The starting design was a 64-residue minibinder with three helices, set against a cupin domain-containing protein from Paenibacillus. All structures and binding effects described here were computed, and none was measured.

Target sequence: MDKRYVTPADVDTLVLPWGEIQWLSEPSVTGSDRLATGIVSVAPGQGHERHNHPGCEEIIYVLEGKGEQFVEDEDGQAEKRIVQTGDLIQVPADRYHGTVNIGEDTLRLLVVYQTAEPALQLRNAPDCRIESAKNGR

Starting binder sequence: LSLDELRDAMRELYEKYREEYERRGMGAFEFMRFILRLAYKRLTGEDLEDEEEAKRILSKFYPI

Structure prediction before any mutation:
Amino acid sequence: MDKRYVTPADVDTLVLPWGEIQWLSEPSVTGSDRLATGIVSVAPGQGHERHNHPGCEEIIYVLEGKGEQFVEDEDGQAEKRIVQTGDLIQVPADRYHGTVNIGEDTLRLLVVYQTAEPALQLRNAPDCRIESAKNGR
Amino acid sequence: LSLDELRDAMRELYEKYREEYERRGMGAFEFMRFILRLAYKRLTGEDLEDEEEAKRILSKFYPI
Repeated sequence: MDKRYVTPADVDTLVLPWGEIQWLSEPSVTGSDRLATGIVSVAPGQGHERHNHPGCEEIIYVLEGKGEQFVEDEDGQAEKRIVQTGDLIQVPADRYHGTVNIGEDTLRLLVVYQTAEPALQLRNAPDCRIESAKNGR
Repeated sequence: LSLDELRDAMRELYEKYREEYERRGMGAFEFMRFILRLAYKRLTGEDLEDEEEAKRILSKFYPI
């Protein structure tokens, strides 16, 4: 049954070496097949190296903490920016970008992807460990 | 070489070597490229020496 209201206890936690993600909205949780929404927690000093999402725009909103972010322009050039609680990063589809937690506490991000595919595929990553949802599992 | 076979080999090798990962001070993605090269060698008998190809193959497992 597709949820309209989601708490973190309703979903699995995907644990990776750099942090954790909880997909709060994706097809198996809300039935949403046009967006994926998650909470990402990045440990101090960790981050996501330079990467892109073919055909998929991303919004990153800083819920808590301090990061160093870049988003490349069309020529592959980027200026690194300090981002902190309340800041939003808009990542156009295909654009290379990366984030590093430069604070001493967890960097917590809300992420929204233009497609549902990232949420469906990440659990299959070879270094991903699943902690099952506390509700209903 | 299927991605499923590669993933399974990488998962096994990751579990085997993850303690060394912490000792080496490597970034998470740098370490997984090392694991990818080991898995690729095990499955094909060939070295995956091209760094850009290794990055491209690895990216198939990380849609975010």

The binder's first helix laid Arg7, Met10 and Arg11 against the target's Pro126, and Tyr14 and Tyr21 against its Pro17. From the second helix, Ala28 and Phe29 met target Trp18, while Arg33 formed a salt bridge with target Glu49. The binder's Phe61, Tyr62 and Pro63 followed the target's surface between Pro118 and Asp127, and its terminal Ile64 nestled among target Trp18, Trp23, Tyr113 and Leu122. Each trial mutated the best binder so far, called the parent.

In trial 1, Y21F/G27K increased predicted affinity and became the parent. Without its hydroxyl, the binder's ring at 21 still rested on target Pro17. The new loop residue Lys27 grazed target Gly45 and Gln46, where glycine had made no lasting contact, and binder Met26 and Ala28 gained backbone hydrogen bonds to that same Gln46. Either mutation could have supplied the benefit.

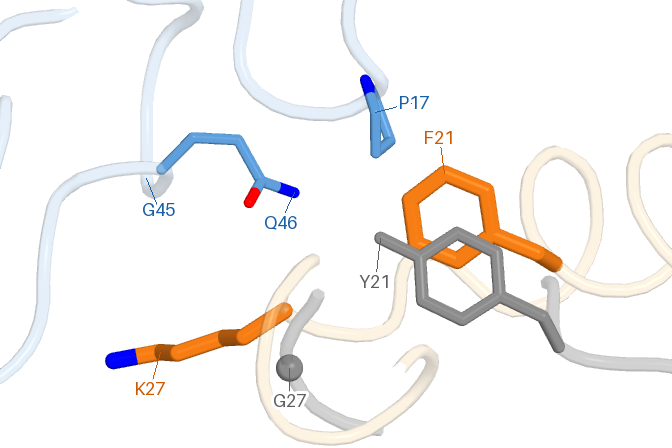
Y21F/G27K near target Pro17, Gly45 and Gln46, with old side chains in gray, new ones in orange and target residues in blue. The close-ups each come from a single predicted structure, whose polar contacts are dashed; the text counts only contacts that most of the models share.

Trial 2, F21I, was disfavored by the calculation. Isoleucine lost the contact with target Pro17, and binder Met26 lost its hydrogen bond to target Gln46. Hydrophobicity alone was apparently insufficient: an aromatic ring reaches farther and offers proline a flat face. Phe21 stayed.

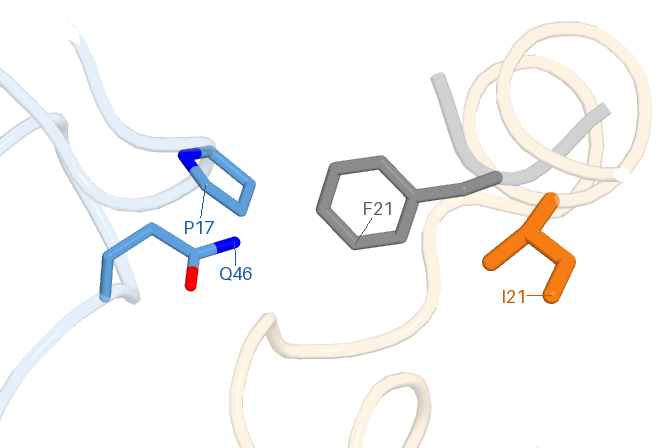
F21I with target Pro17 and Gln46.

The calculation favored Y14W in trial 3, and the mutation was carried forward. Tryptophan on the first helix touched the same target residues as tyrosine, Pro17 and Asp127. No new partner explained the gain, though the larger indole ring may have covered that patch more fully.

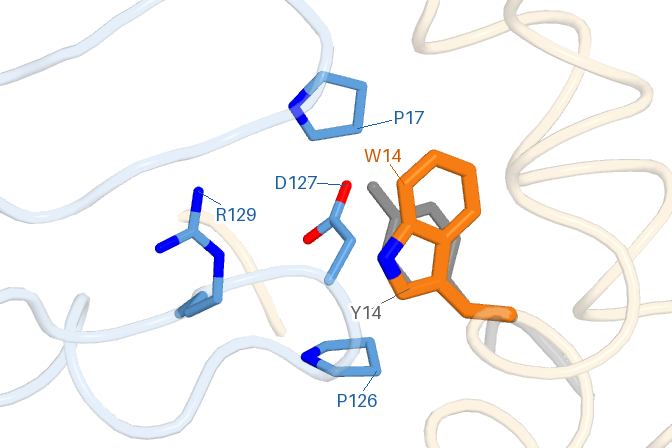
Y14W beside target Pro17, Pro126, Asp127 and Arg129.

Predicted affinity increased with E30K/K55Q in trial 4, giving a new parent. Binder Glu30 had held a negative charge near target Glu49, whereas lysine brushed that residue with a positive one. Gln55, on the third helix, made light contact with target Arg50 and His51. Binder Lys27 also settled against target Glu49 and Val100, while binder Arg33 gave up its salt bridge. Relief of charge repulsion was a plausible cause, although this trial did not separate the mutations.

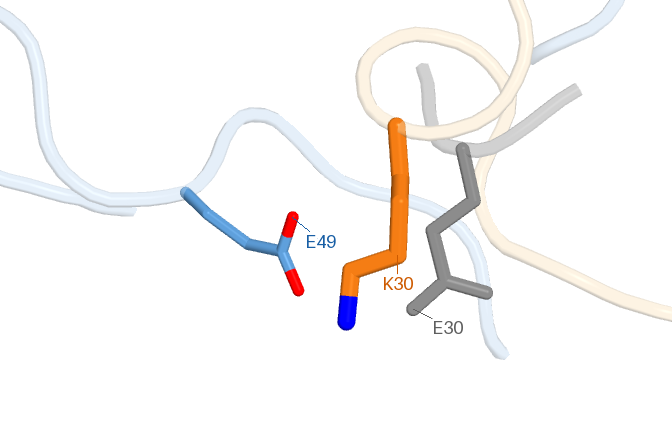
E30K next to target Glu49.

Trial 5 introduced M26S/P63M, and predicted affinity decreased sharply. Serine preserved the binder loop's backbone hydrogen bond to target Gln46. In the tail, methionine kept proline's contacts with target Pro118 and Gln121 but traded Leu122 for Glu117. Losing proline's rigidity and that hydrophobic neighbor may have loosened the tail, though M26S could also have contributed. Neither mutation was kept.

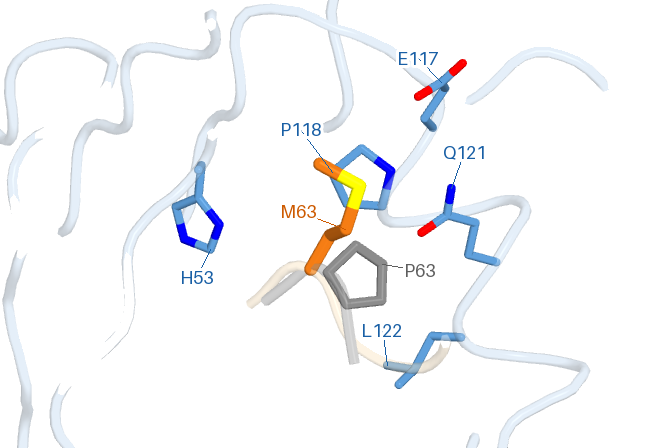
P63M among target His53, Glu117, Pro118, Gln121 and Leu122.

A28T/F29L, in trial 6, was strongly disfavored and set aside. Both second-helix positions lost target Trp18. Threonine retained target Pro17 but dropped the backbone hydrogen bond to Gln46, and leucine left target Gly47 and His48 for Glu49. A small residue followed by a flat ring seemed to fit this surface better than two branched side chains.

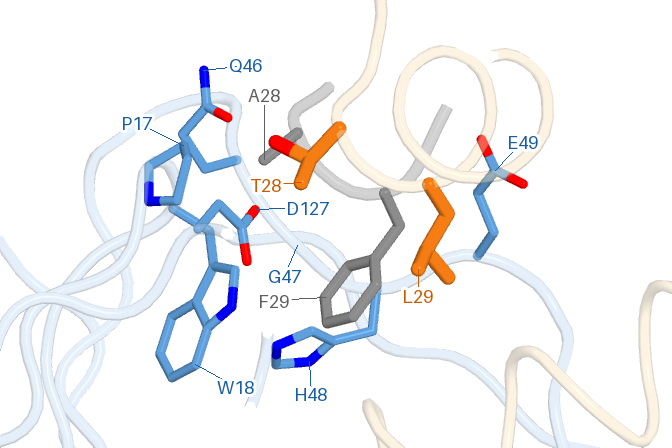
A28T/F29L with target Pro17, Trp18 and the stretch from Gln46 to Glu49.

With R11Q/F21Q in trial 7, predicted affinity decreased, so the parent stood. Gln11 still lay against target Pro126 but lacked arginine's hydrogen bonds to the backbone of target Ala125 and Pro126. Gln21 only skimmed target Pro17. The cost could have come from losing a long hydrogen-bond donor, an aromatic face, or both.

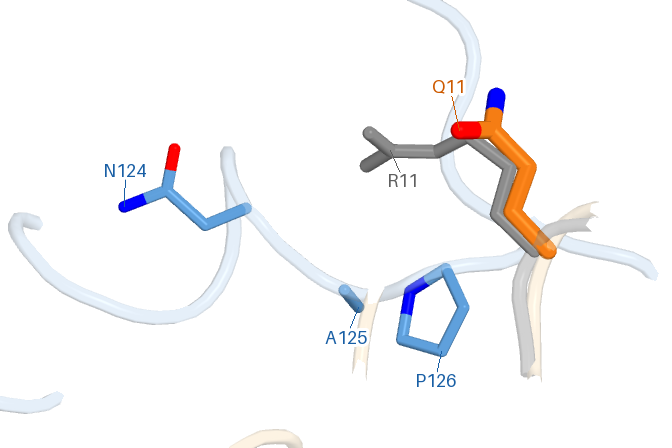
R11Q beside target Asn124, Ala125 and Pro126.

The calculation strongly disfavored W14Y/Q55I in trial 8. Tyrosine kept target Pro17 and Asp127 as neighbors, isoleucine retained only a faint touch on target Arg50, and binder Lys27 came away from target Glu49 and Val100. The result agreed with the earlier preference for tryptophan, but the share due to Q55I was unknown. Both mutations were discarded.

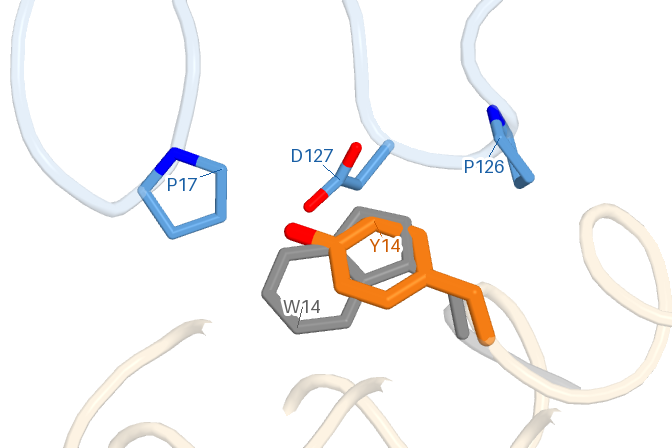
W14Y near target Pro17, Pro126 and Asp127.

Trial 9, W14V/K27G, brought a large decrease in predicted affinity and was dropped. The mutations removed the indole that had covered target Pro17 and Asp127 and the lysine chain that had reached target Glu49 and Val100. The variant could not be placed reliably on the target, leaving no new contacts to interpret.

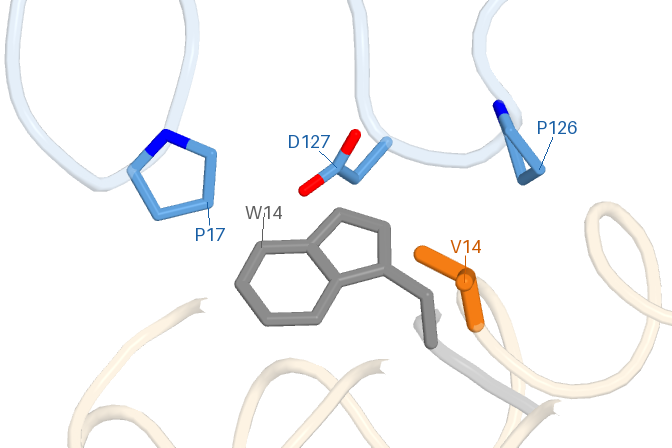
W14V with target Pro17, Pro126 and Asp127.

In trial 10, F29Y alone was disfavored by the calculation. Tyrosine stayed on target Gly47 and His48 but exchanged Trp18 for Glu49, and binder Ile64 lost contact with target Trp23. A hydroxyl was the only addition, suggesting that the site beside target Trp18 had little room for an extra polar group. Phe29 remained.

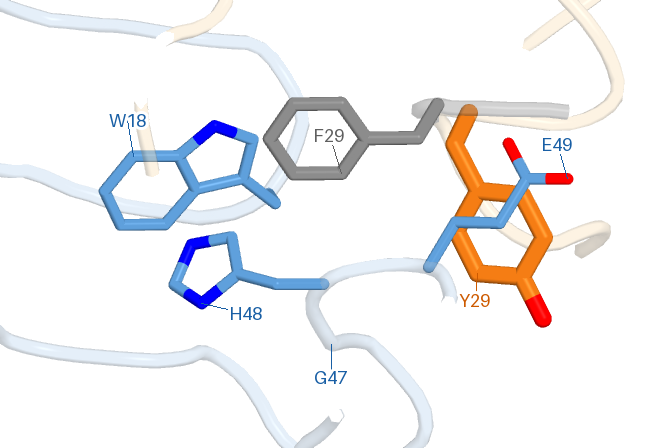
F29Y against target Trp18, Gly47, His48 and Glu49.

Predicted affinity decreased steeply for F29M/K30F in trial 11, leaving the parent in place. Methionine lost target Trp18 and His48 and merely brushed Gly47. The new Phe30 leaned on target Glu49, an acidic partner for which it offered no complementary charge. A ring one position along the helix apparently could not stand in for the ring at 29.

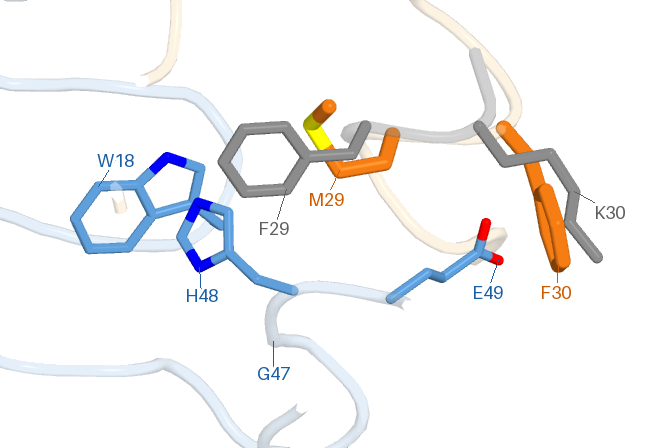
F29M/K30F near target Trp18, Gly47, His48 and Glu49.

Trial 12 tested K27E/F29L, which the calculation heavily disfavored. Glutamate put a negative charge beside target Glu49, where lysine had rested, and leucine held on to target His48 while losing Trp18 and Gly47. Repulsion and reduced packing were both plausible penalties, and neither mutation went forward.

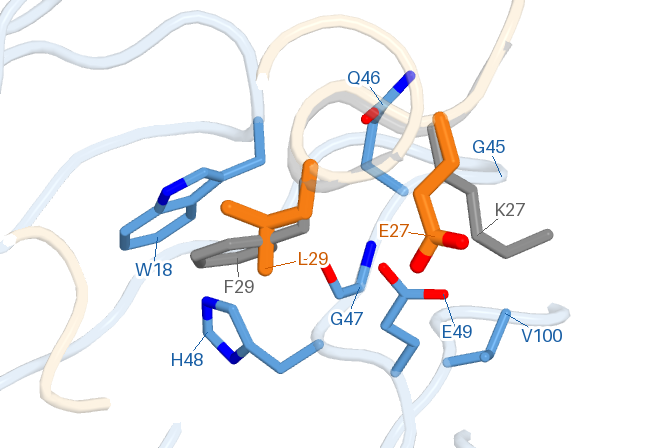
K27E/F29L with target Trp18, Val100 and the stretch from Gly45 to Glu49.

F21Y/F61L greatly decreased predicted affinity in trial 13 and was not retained. Tyr21 still met target Pro17, but Leu61, on the third helix, lost target Pro126 and only grazed Ala125. Binder Arg11 also shifted its hydrogen bonding from the backbone of target Ala125 and Pro126 to that of Asn124. Phe61 may have helped seat this target loop, although the restored hydroxyl at 21 could have mattered too.

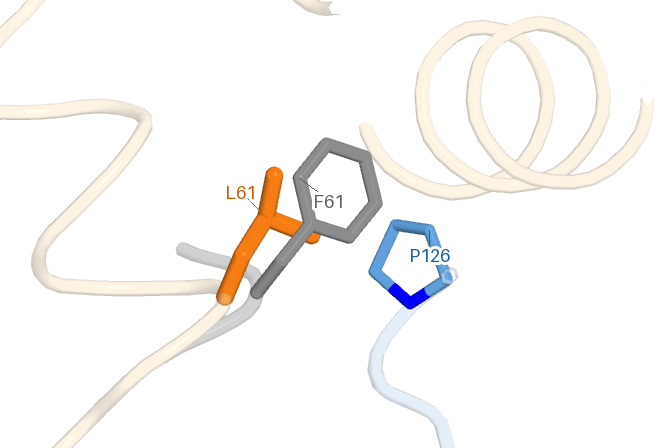
F61L beside target Pro126.

In trial 14, F29I/Y62K was strongly disfavored, and the parent was kept. Phe29 had rested on target Trp18, Gly47 and His48, while Tyr62 had lain along target Ala125 to Asp127 and hydrogen-bonded to the aspartate. Lysine could in principle pair with that acid, but no trustworthy bound arrangement emerged to show what either replacement did.

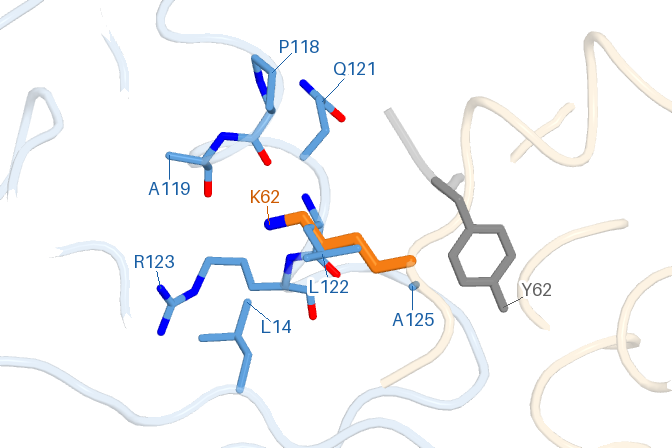
Y62K, with the variant laid onto the parent's pose, near target Pro118, Gln121, Leu122 and Ala125.

Trial 15, M10V/A28Q, produced a large decrease in predicted affinity. Valine maintained the first helix's contact with target Pro126. Glutamine gained a hydrogen bond to target Asp127 but lost Trp18, and binder positions 26 and 28 both lost their backbone hydrogen bonds to target Gln46. As with threonine, extra bulk at 28 may have displaced this part of the binder, though neither replacement was tested alone. The pair was discarded.

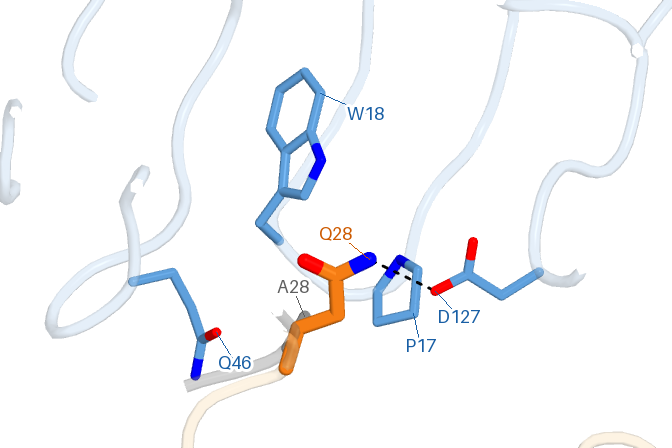
A28Q among target Pro17, Trp18, Gln46 and Asp127.

The calculation heavily disfavored K27G/P63A in trial 16, so the parent stayed. Glycine gave up target Glu49 and Val100 for a light touch on Gln46. Alanine kept target Pro118 but no longer reached Gln121 or Leu122. Both mutations removed packing surface and allowed more backbone freedom, and either could have been costly.

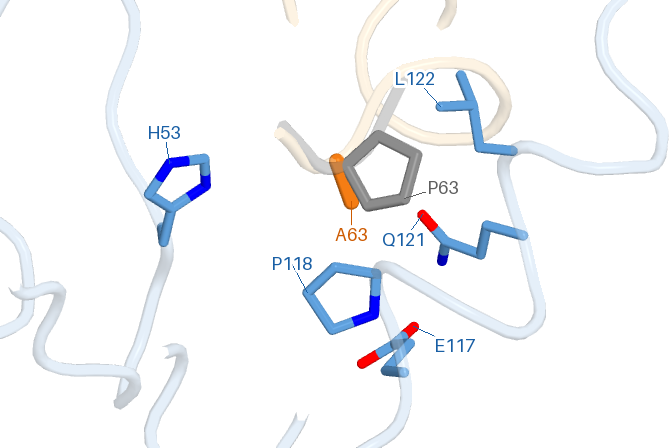
P63A with target His53, Glu117, Pro118, Gln121 and Leu122.

For F29Y/K30E in trial 17, predicted affinity decreased sharply, and neither mutation was adopted. Tyrosine again lost target Trp18, while Glu30 made no stable contact with the target. The drop was larger than for F29Y alone, suggesting an added penalty from K30E, perhaps because an acid was poorly suited to the neighborhood of target Glu49.

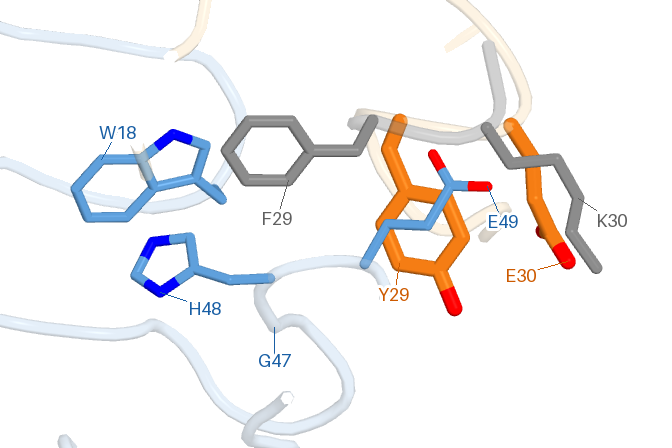
F29Y/K30E beside target Trp18, Gly47, His48 and Glu49.

Trial 18, F61R/I64E, was strongly disfavored by the calculation and was rejected. Charged side chains replaced the ring on target Pro126 and the isoleucine among target Trp18, Trp23, Tyr113 and Leu122. Burying charge in such nonpolar surroundings is usually expensive, but the modelled complex was too uncertain to confirm that explanation.

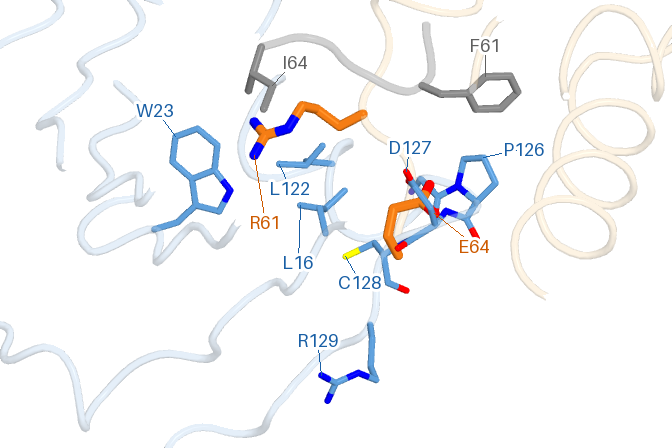
F61R/I64E, with the variant laid onto the parent's pose, near target Leu16, Trp23, Leu122 and Pro126.

The best design overall was the parent established in trial 4, carrying Y14W/Y21F/G27K/E30K/K55Q. The calculation favored it over the start by a wide margin, and its interface was predicted with confidence.

Final binder sequence: LSLDELRDAMRELWEKYREEFERRGMKAFKFMRFILRLAYKRLTGEDLEDEEEAQRILSKFYPI

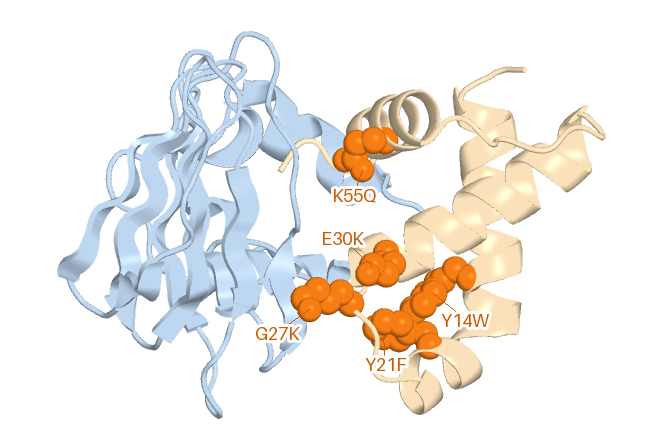
The whole final complex, with the target in pale blue, the binder in pale orange and the side chains that differ from the start as orange spheres.

Taken together, the predictions favored particular aromatic rings around target Pro17 and Trp18. Single mutations in the binder gave the clearest evidence: tryptophan over tyrosine at 14, phenylalanine over isoleucine at 21, and phenylalanine over tyrosine at 29. Every replacement of Phe29 was disfavored, alone or in a pair, and each that could be placed lost target Trp18. Paired mutations also pointed to a small alanine at binder position 28, preserving backbone hydrogen bonds to target Gln46, and to lysines at 27 and 30 near target Glu49.

Around target Pro126, the preferred binder used Arg11 to hydrogen-bond to the backbone, Phe61 and Tyr62 to supply rings, and Arg7, Met10 and Met32 for further packing. Its tail ended in a rigid Pro63 and a hydrophobic Ile64, whose backbone hydrogen-bonded to target His48, His51, His53 and Tyr113. Support for these positions came only from contacts and paired mutations, so their individual weights remained uncertain.

The predictions argued against acids near target Glu49, bulk at binder position 28, shrinking the aromatic side chains, and charged replacements from 61 to 64. They also gave no reason to trade packing for an attractive polar contact: the salt bridge from binder Arg33 to target Glu49 returned in many strongly disfavored variants, and the most favored design did without it.